A binder for this site on the endoribonuclease YbeY from Anaerolineaceae had to handle mixed chemistry: a strand offering backbone hydrogen bonds, exposed phenylalanines and methionines, and acidic side chains close by. Covering such a surface sheds water from the greasy groups but risks leaving polar ones without partners.

The target sequence was: MIYFFVDEAYEALVRKEPLIRAAEETLRVENHSDSDVTISIQNDEALKSLNAQFMGTEAPTDVLSFTMDFFDPETERQYLGDILISYERAEEQAQTAGHSTENELILLIVHGILHLVGYDHGTEEEKSKMWKTQSEILKQLGCEIKRLPE

The starting 92-residue minibinder was: MSEIEKSFKFRVEGIYKRFRKNYGKRLGLQGKYEIKSSEDTITVRFKIWNSESSKEFELTFSKDMSTEEMIDKLLDEMAEKFGTKRMRFYAN

The two are predicted to dock like this:
């Protein structure tokens, strides 16, 4: 189940269906079809505040991922965690890269879910594996991405 | 209050609120934390309880330790003492 929230400021700018589909496909590819995730699209100030609180960095960020990874006995499903995305950072990054904001949001969602399922990019081997999987998923989604992930 | 103490308290508040939201409420648990500092140390205490059980721990850190290391050790202890998986956070 994808629990999807959009700040009212962006509701008219965001189509939920393509973003939910991207999340579901990423979970399916990673053998997590029975897992739950929350995705929230917020403003820069919200992400900056949470970045400071959880990462110790008082700076804007495009995406934050919080692993919770527990089995919920009431739903009988695995809860993987939360992904929060700054619409403003996504819009700026999409403009700089030359692809749509929707494709940028898809990129950040795929990237965030890969973190929740255990991918990282702290070593060259980890980075290579994560980027390869991410690229394959984006290709399956038909998503044109013109920037390298960080 | 020193800058290190302010930073640590801010980080712990966020971690505690997220922990309570996802673990505490589902299990009907109450909880609290306290942070105290001395000239050279910072001590954090967590307690979680319900009508049937109580779990608690205390950690003391040297102020020479980075805030990141303090938070890493805190997350490890919470996972161990409360029987949950370790929380992890990623930016970008």
């Amino acid at each position: 189940m994808i629990y999807f929230f959009v700040d009212e400021a962006y509701e008219a700018l965001v189509r939920k269906e393509p973003l939910i589909r991207a999340a579901e496909e990423t979970l399916r590819v990673e053998n997590h079809s029975d897992s739950d995730v929350t995705i929230s699209i917020q403003n820069d100030e919200a992400l900056k505040s949470l970045n400071a609180q959880f990462m110790g960095t008082e700076a804007p960020t495009d995406v934050l991922s919080f692993t919770m990874d527990f089995f919920d006995p009431e739903t009988e499903r695995q809860y993987l965690g939360d992904i929060l995305i700054s619409y403003e950072r996504a819009e700026e990054q999409a403009q700089t890269a030359g692809h749509s904001t929707e494709n940028e949001l898809i990129l950040l969602i795929v990237h965030g879910i890969l973190h929740l399922v255990g991918y990282d990019h702290g070593t060259e081997e980890e980075k290579s594996k994560m980027w390869k999987t991410q690229s394959e998923i984006l290709k399956q989604l038909g998503c044109e991405i013109k920037r390298l992930p960080e | 209050m020193s800058e290190i103490e302010k930073s640590f308290k801010f980080r712990v508040e966020g971690i505690y609120k997220r922990f309570r939201k996802n673990y505490g409420k589902r299990l009907g648990l109450q909880g609290k934390y306290e942070i105290k500092s001395s000239e050279d140390t910072i001590t954090v205490r967590f307690k979680i309880w319900n009508s049937e059980s109580s779990k608690e721990f205390e950690l003391t850190f040297s102020k020479d330790m980075s805030t990141e290391e303090m938070i890493d050790k805190l997350l490890d202890e919470m996972a161990e003492k409360f029987g949950t998986k370790r929380m992890r956070f990623y930016a970008n």

The binder laid its first helix across the target's F54, M68 and F70, and paired its last strand with the target's S65 and T67. All structures and binding outcomes here were computed, not measured. Every change was made on the binder, and each mutant was compared with the current lead, initially this starting design.

Carrying T84→V, the binder was essentially unchanged in predicted binding. Neither threonine nor valine made a steady contact with the target from this loop position, so trading a hydroxyl for a methyl apparently mattered little. The starting design remained the lead.

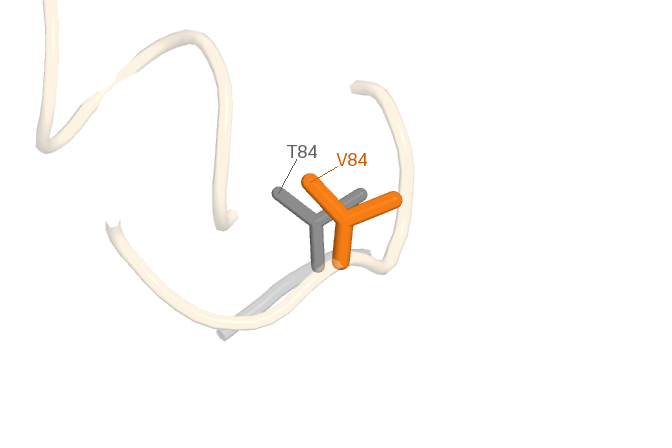
T84→V, with no target residue near enough to draw; close-ups show old side chains in gray, new ones in orange and target residues in blue. In every panel, a dashed line is a polar contact in that particular model; some don't hold up in repeat predictions, and the text doesn't count them.

Variant R88→I had lower predicted affinity than the current lead. This strand arginine had hydrogen-bonded through its backbone to the target's T67 and rested against that residue. The mutant could not be placed reliably, and since isoleucine keeps the same backbone groups, the old contacts offered no clear explanation.

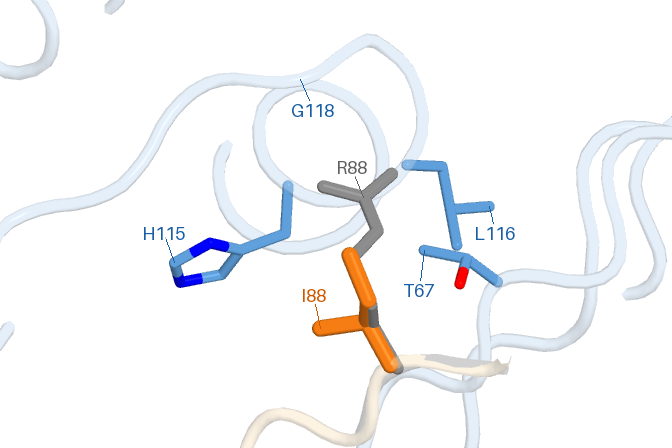
R88→I beside the target's T67, H115 and L116.

Engineered together into the current lead, I15→W, R26→M, E68→I and Y90→W greatly loosened modelled binding. I15 had lain against the target's F54, R26 had paired with its D72, and Y90 had covered its S65, T67 and H115; the binder's E68 was peripheral. No dependable complex emerged. The added bulk or the lost salt bridge could have been responsible.

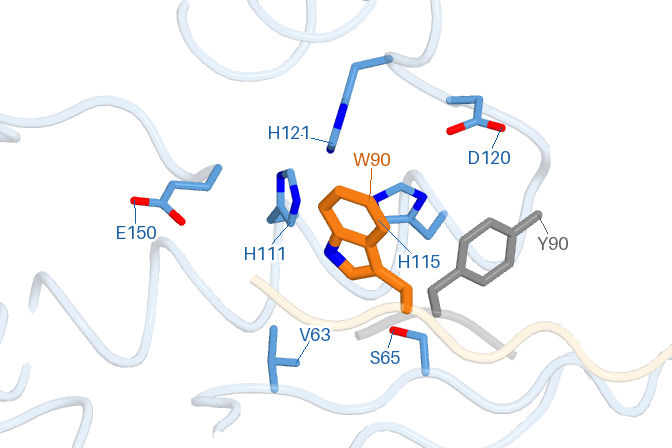
Y90→W near the target's S65, H111, H115 and D120.

With F89→I, the binder was impaired in predicted binding. The phenylalanine had reached from the last strand to the target's F54 and F66. The mutant's position was uncertain, but a shorter, branched side chain probably could not fill the space between those rings as well.

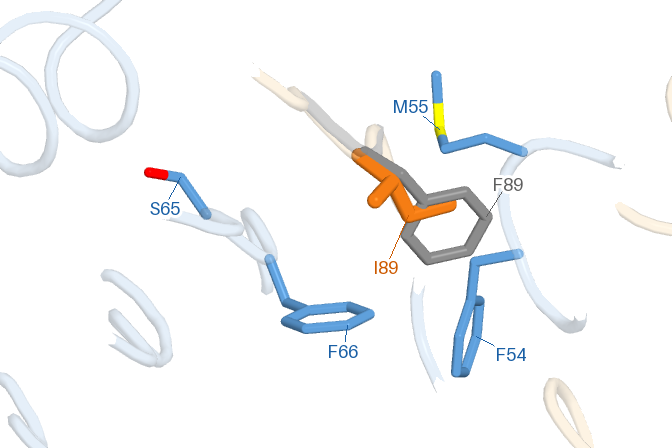
F89→I with the target's F54, M55 and F66.

The A91→H variant also fell below the current lead in computed affinity. Alanine had tucked its methyl against the target's M55, and histidine yielded no trustworthy arrangement. A larger, polar ring may have been hard to accommodate so close to the strand pairing.

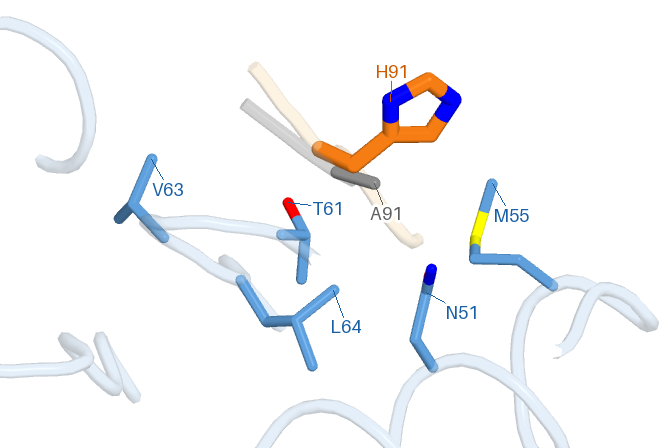
A91→H among the target's N51, M55, V63 and L64.

Introducing R11→K loosened predicted binding. From the first helix, arginine had hydrogen-bonded to the backbone of the target's Q53 and F54. Lysine kept the charge but gave no well-defined complex, suggesting that the guanidinium's reach and its ability to serve neighboring carbonyls mattered more than charge alone.

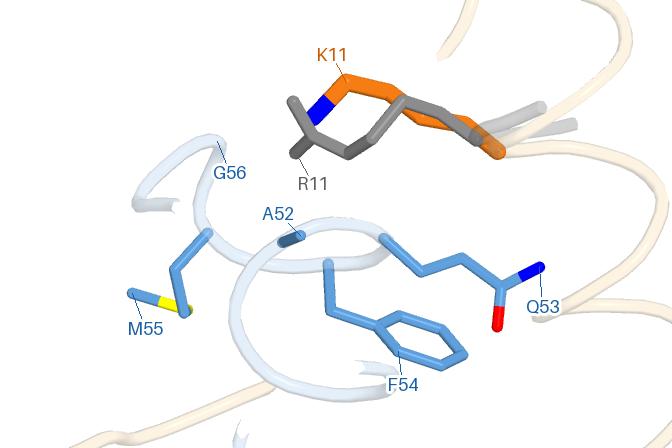
R11→K next to the target's Q53, F54 and G56.

Carrying E13→K, R88→K, Y90→F and A91→L, the binder was severely impaired in modelled binding. E13 had only grazed the target's Q53, but the other residues belonged to the pairing strand, facing the target's T67, S65 and M55 respectively. The strand may have been disturbed, though with the docking unresolved no single change could be blamed.

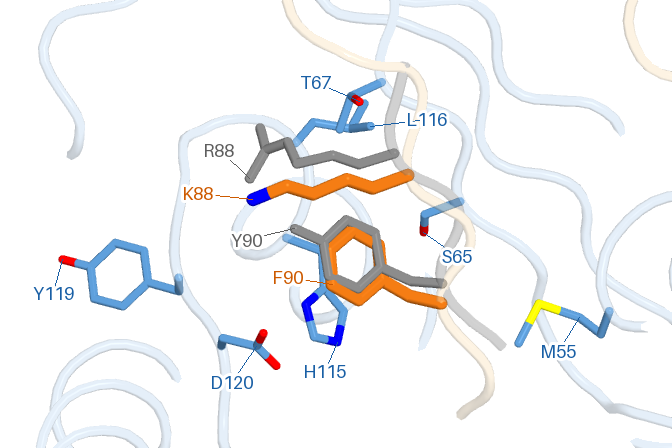
Y90→F and R88→K facing the target's S65, T67, H115 and D120.

For variant R88→S, predicted affinity decreased relative to the current lead. Serine, like isoleucine, left the binder without a convincing placement. Arginine's contact with the target's T67 may have helped in this particular design, but the reason remained uncertain.

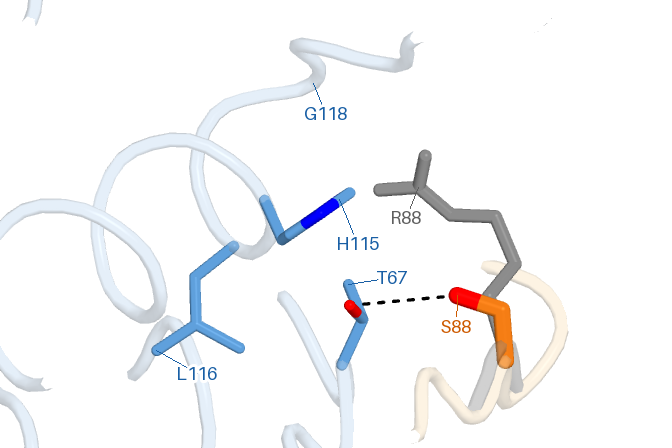
R88→S near the target's T67, H115 and G118.

Built into the current lead, N92→G tightened predicted binding. The terminal asparagine had used its backbone to bond to the target's V63, H111 and H115. Glycine kept the V63 and H111 bonds and exchanged H115 for T61, so dropping the side chain perhaps let the chain end settle more comfortably. This mutant became the lead.

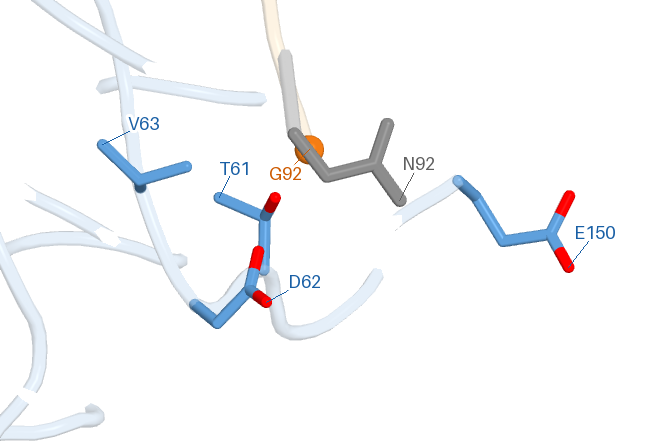
N92→G alongside the target's T61, D62 and V63.

Bearing R18→L, the binder was greatly improved in predicted binding. Arginine had lain across the target's F54, F66 and M68 while forming a salt bridge with its D82. Leucine kept the nonpolar contacts and gave up the bridge, and the binder's M87 drew away from the target's M68. Burying a charge in this greasy patch had probably cost more than the bridge repaid. The change was carried forward.

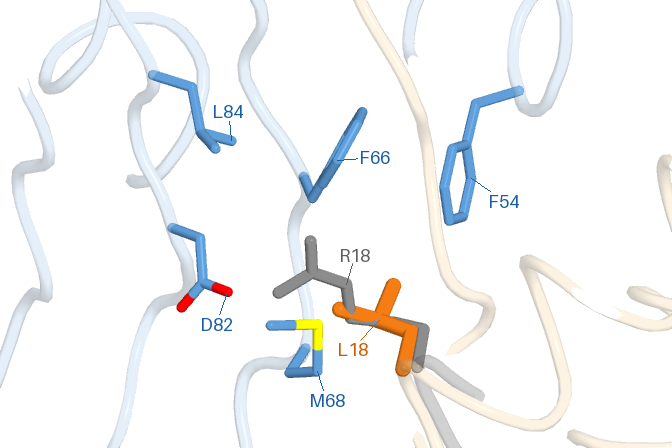
R18→L with the target's F54, F66, M68 and D82.

Variant F89→Y showed a steep fall in computed affinity. Tyrosine still met the target's F54 and F66, and added a contact with M55 and a hydrogen bond to the F54 backbone. The binder's M87 regained the target's M68, but its R88 lost a backbone bond to T67. The hydroxyl may have been costly to bury, or may have nudged the strand out of line.

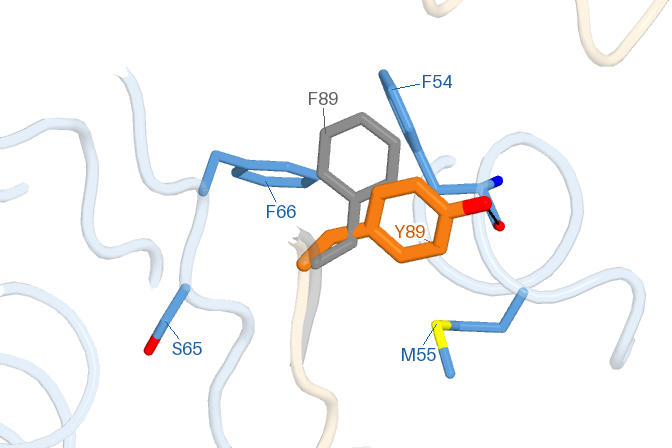
F89→Y against the target's F54, M55, S65 and F66.

Placed in the current lead, L27→R strengthened modelled binding. Leucine had touched the target's F70 and P73; arginine kept P73 and hydrogen-bonded to the F71 backbone. The binder's F19 and T84 now met F70 and its N22 reached Y79, while its K21 lost a salt bridge to D82 and its Y23 left M68. The gain may have reflected this resettling as much as the new bond. The mutant took over as lead.

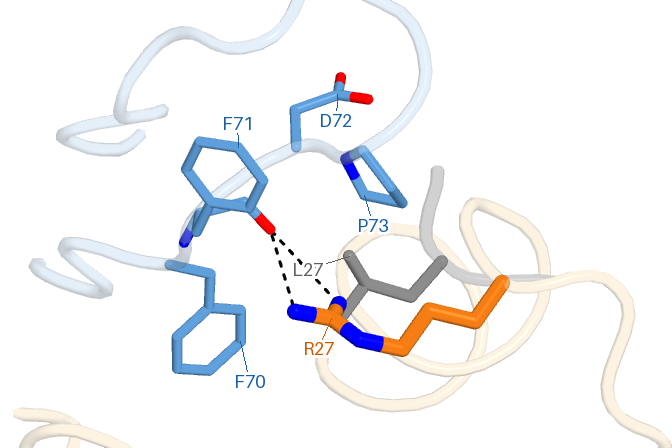
L27→R beside the target's F70, F71, D72 and P73.

Carrying N22→R, G24→A, T84→V and R88→N, the binder was improved in predicted binding, and the whole set was kept. R22 retained the asparagine's contacts with the target's M68, F70 and Y79, adding a hydrogen bond to Y79 and a salt bridge to D82. A24 made no steady contact, V84 stayed on the target's F70, and N88 preserved the backbone bonding to T67, so arginine was not indispensable there. The binder's R26 also picked up the target's E74. R22 was a plausible contributor, but was never tested alone.

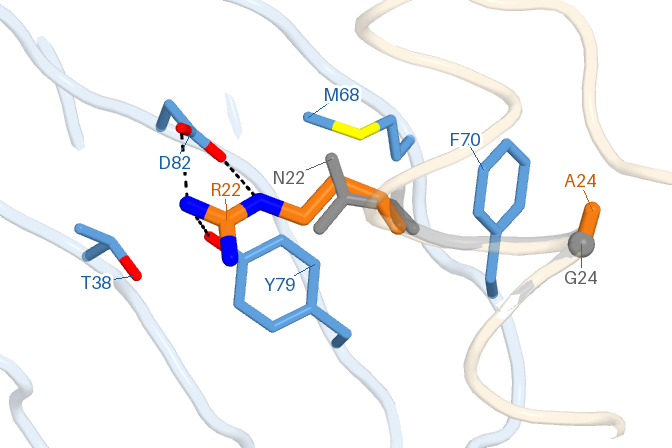
N22→R and G24→A, with the target's M68, F70, Y79 and D82.

The variant combining F10→L, R22→D, Y90→F and A91→G had far lower predicted affinity and no reliable binding mode. F10 had covered the target's A52 and Q53, Y90 had reached its H115 and D120, and A91 had met its M55. All were trimmed, while an acid replaced the partner of the target's D82. Repulsion and lost packing were both plausible causes.

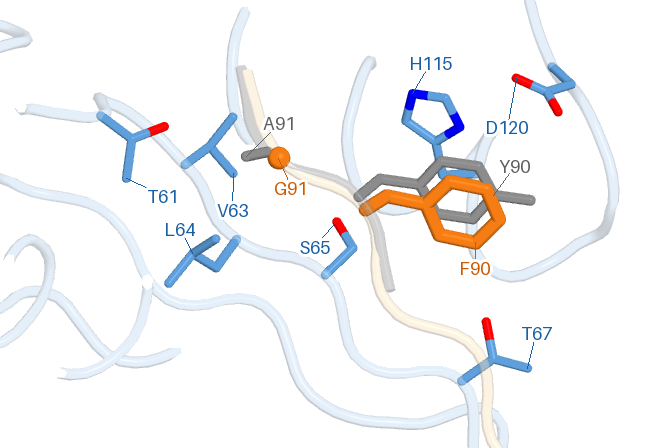
Y90→F and A91→G near the target's V63, S65, H115 and D120.

Engineered into the current lead, I15→E, F19→G, Y23→L and E68→Q sharply loosened computed binding. I15 had sat on the target's F54, F19 and Y23 had shared its F70, and the binder's E68 had hardly participated. The complex was poorly defined. Putting a charge against one phenylalanine and stripping aromatic cover from another probably hurt, though the effects could not be separated.

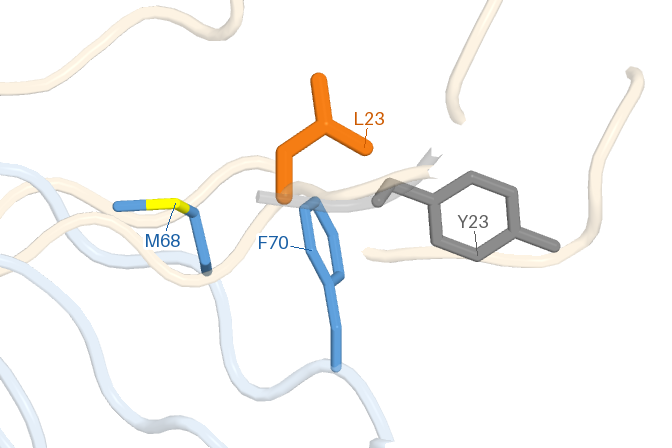
Y23→L by the target's M68 and F70, with the mutant laid onto the earlier design's pose.

With G14→E, the binder was badly impaired in predicted binding. Glycine had only brushed the target's Q53 and F54, and glutamate left the docking in doubt. Having no side chain was probably what let the helix approach so closely.

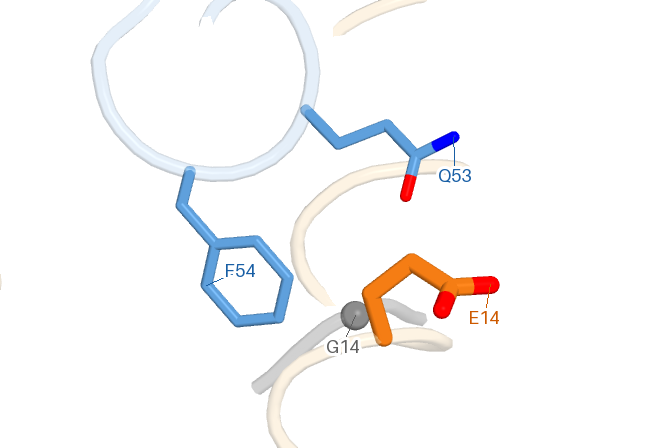
G14→E opposite the target's Q53 and F54.

Variant R86→M was far below the current lead in modelled affinity. The loop arginine had scarcely reached the target's T67, whereas methionine lay against its M68. The binder's K85 and M87 gained backbone bonds to D69 and T67, and its R22 reached T38. However, its F19 left the target's F70, and its R26 lost the E74 salt bridge and its packing against D72. The loop may have gained its grip at the helix's expense.

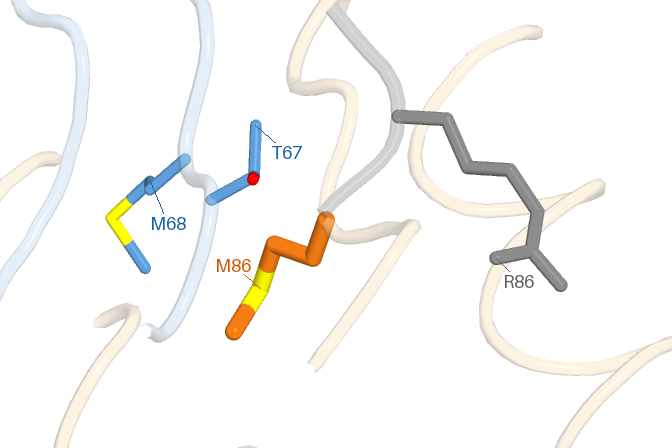
R86→M near the target's T67 and M68, with the old binder laid onto the new pose.

Introduced into the current lead, G14→Y greatly weakened predicted binding. Tyrosine contacted the target's L50, F54 and F66, far more than glycine had. The binder's S7, F10 and R11 found new contacts, but F10 lost A52 and its backbone bond to Q53, and R11 lost G56. As with glutamate, the likely trouble was a side chain where the helix needed clearance.

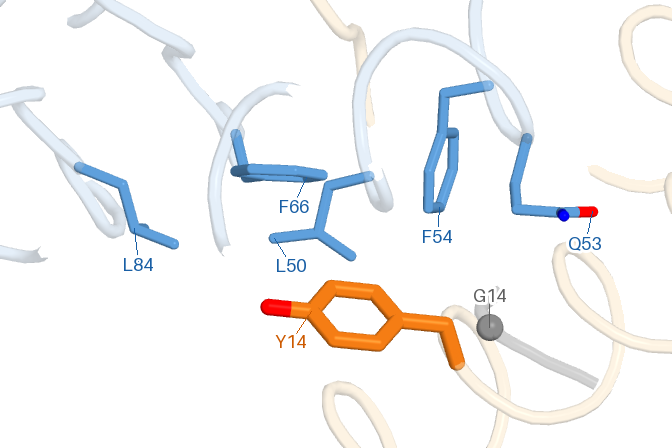
G14→Y among the target's L50, Q53, F54 and F66.

The best design overall carried R18→L, N22→R, G24→A, L27→R, T84→V, R88→N and N92→G. It had a well-defined modelled interface and was predicted to bind far better than the start.

Its sequence was: MSEIEKSFKFRVEGIYKLFRKRYAKRRGLQGKYEIKSSEDTITVRFKIWNSESSKEFELTFSKDMSTEEMIDKLLDEMAEKFGVKRMNFYAG

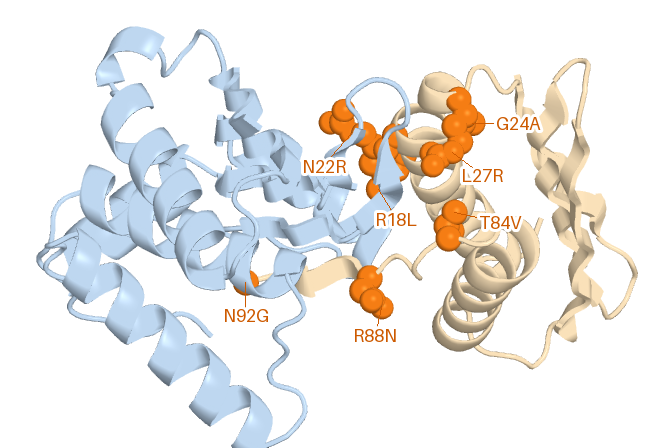
The final complex, with the target pale blue, the binder pale orange and side chains differing from the start as orange spheres.

The predictions favored a nonpolar center over the target's F54, F66 and M68, supplied by the binder's I15, L18 and F89, with F19, Y23, V84 and M87 around the target's F70. Leucine at binder position 18 gave the largest gain from a single change, and phenylalanine at 89 beat both alternatives tried. The binder's N88, Y90 and G92 held the target's T67, S65 and V63 through backbone bonds, with small side chains or none preferred at 91, 92 and, on the helix, 14. Arginines suited the rim: R11 and R27 bonded to target backbone, while R22 and R26 met the target's D82, D72 and E74, although the last two arginines were never changed alone.

The predictions disfavored charge or a hydroxyl in the greasy center, bulk at binder positions 14 and 91, lysine at 11 and methionine at 86. Extra contacts were no guarantee, since several mutants added them while disturbing others and were predicted to bind much less well.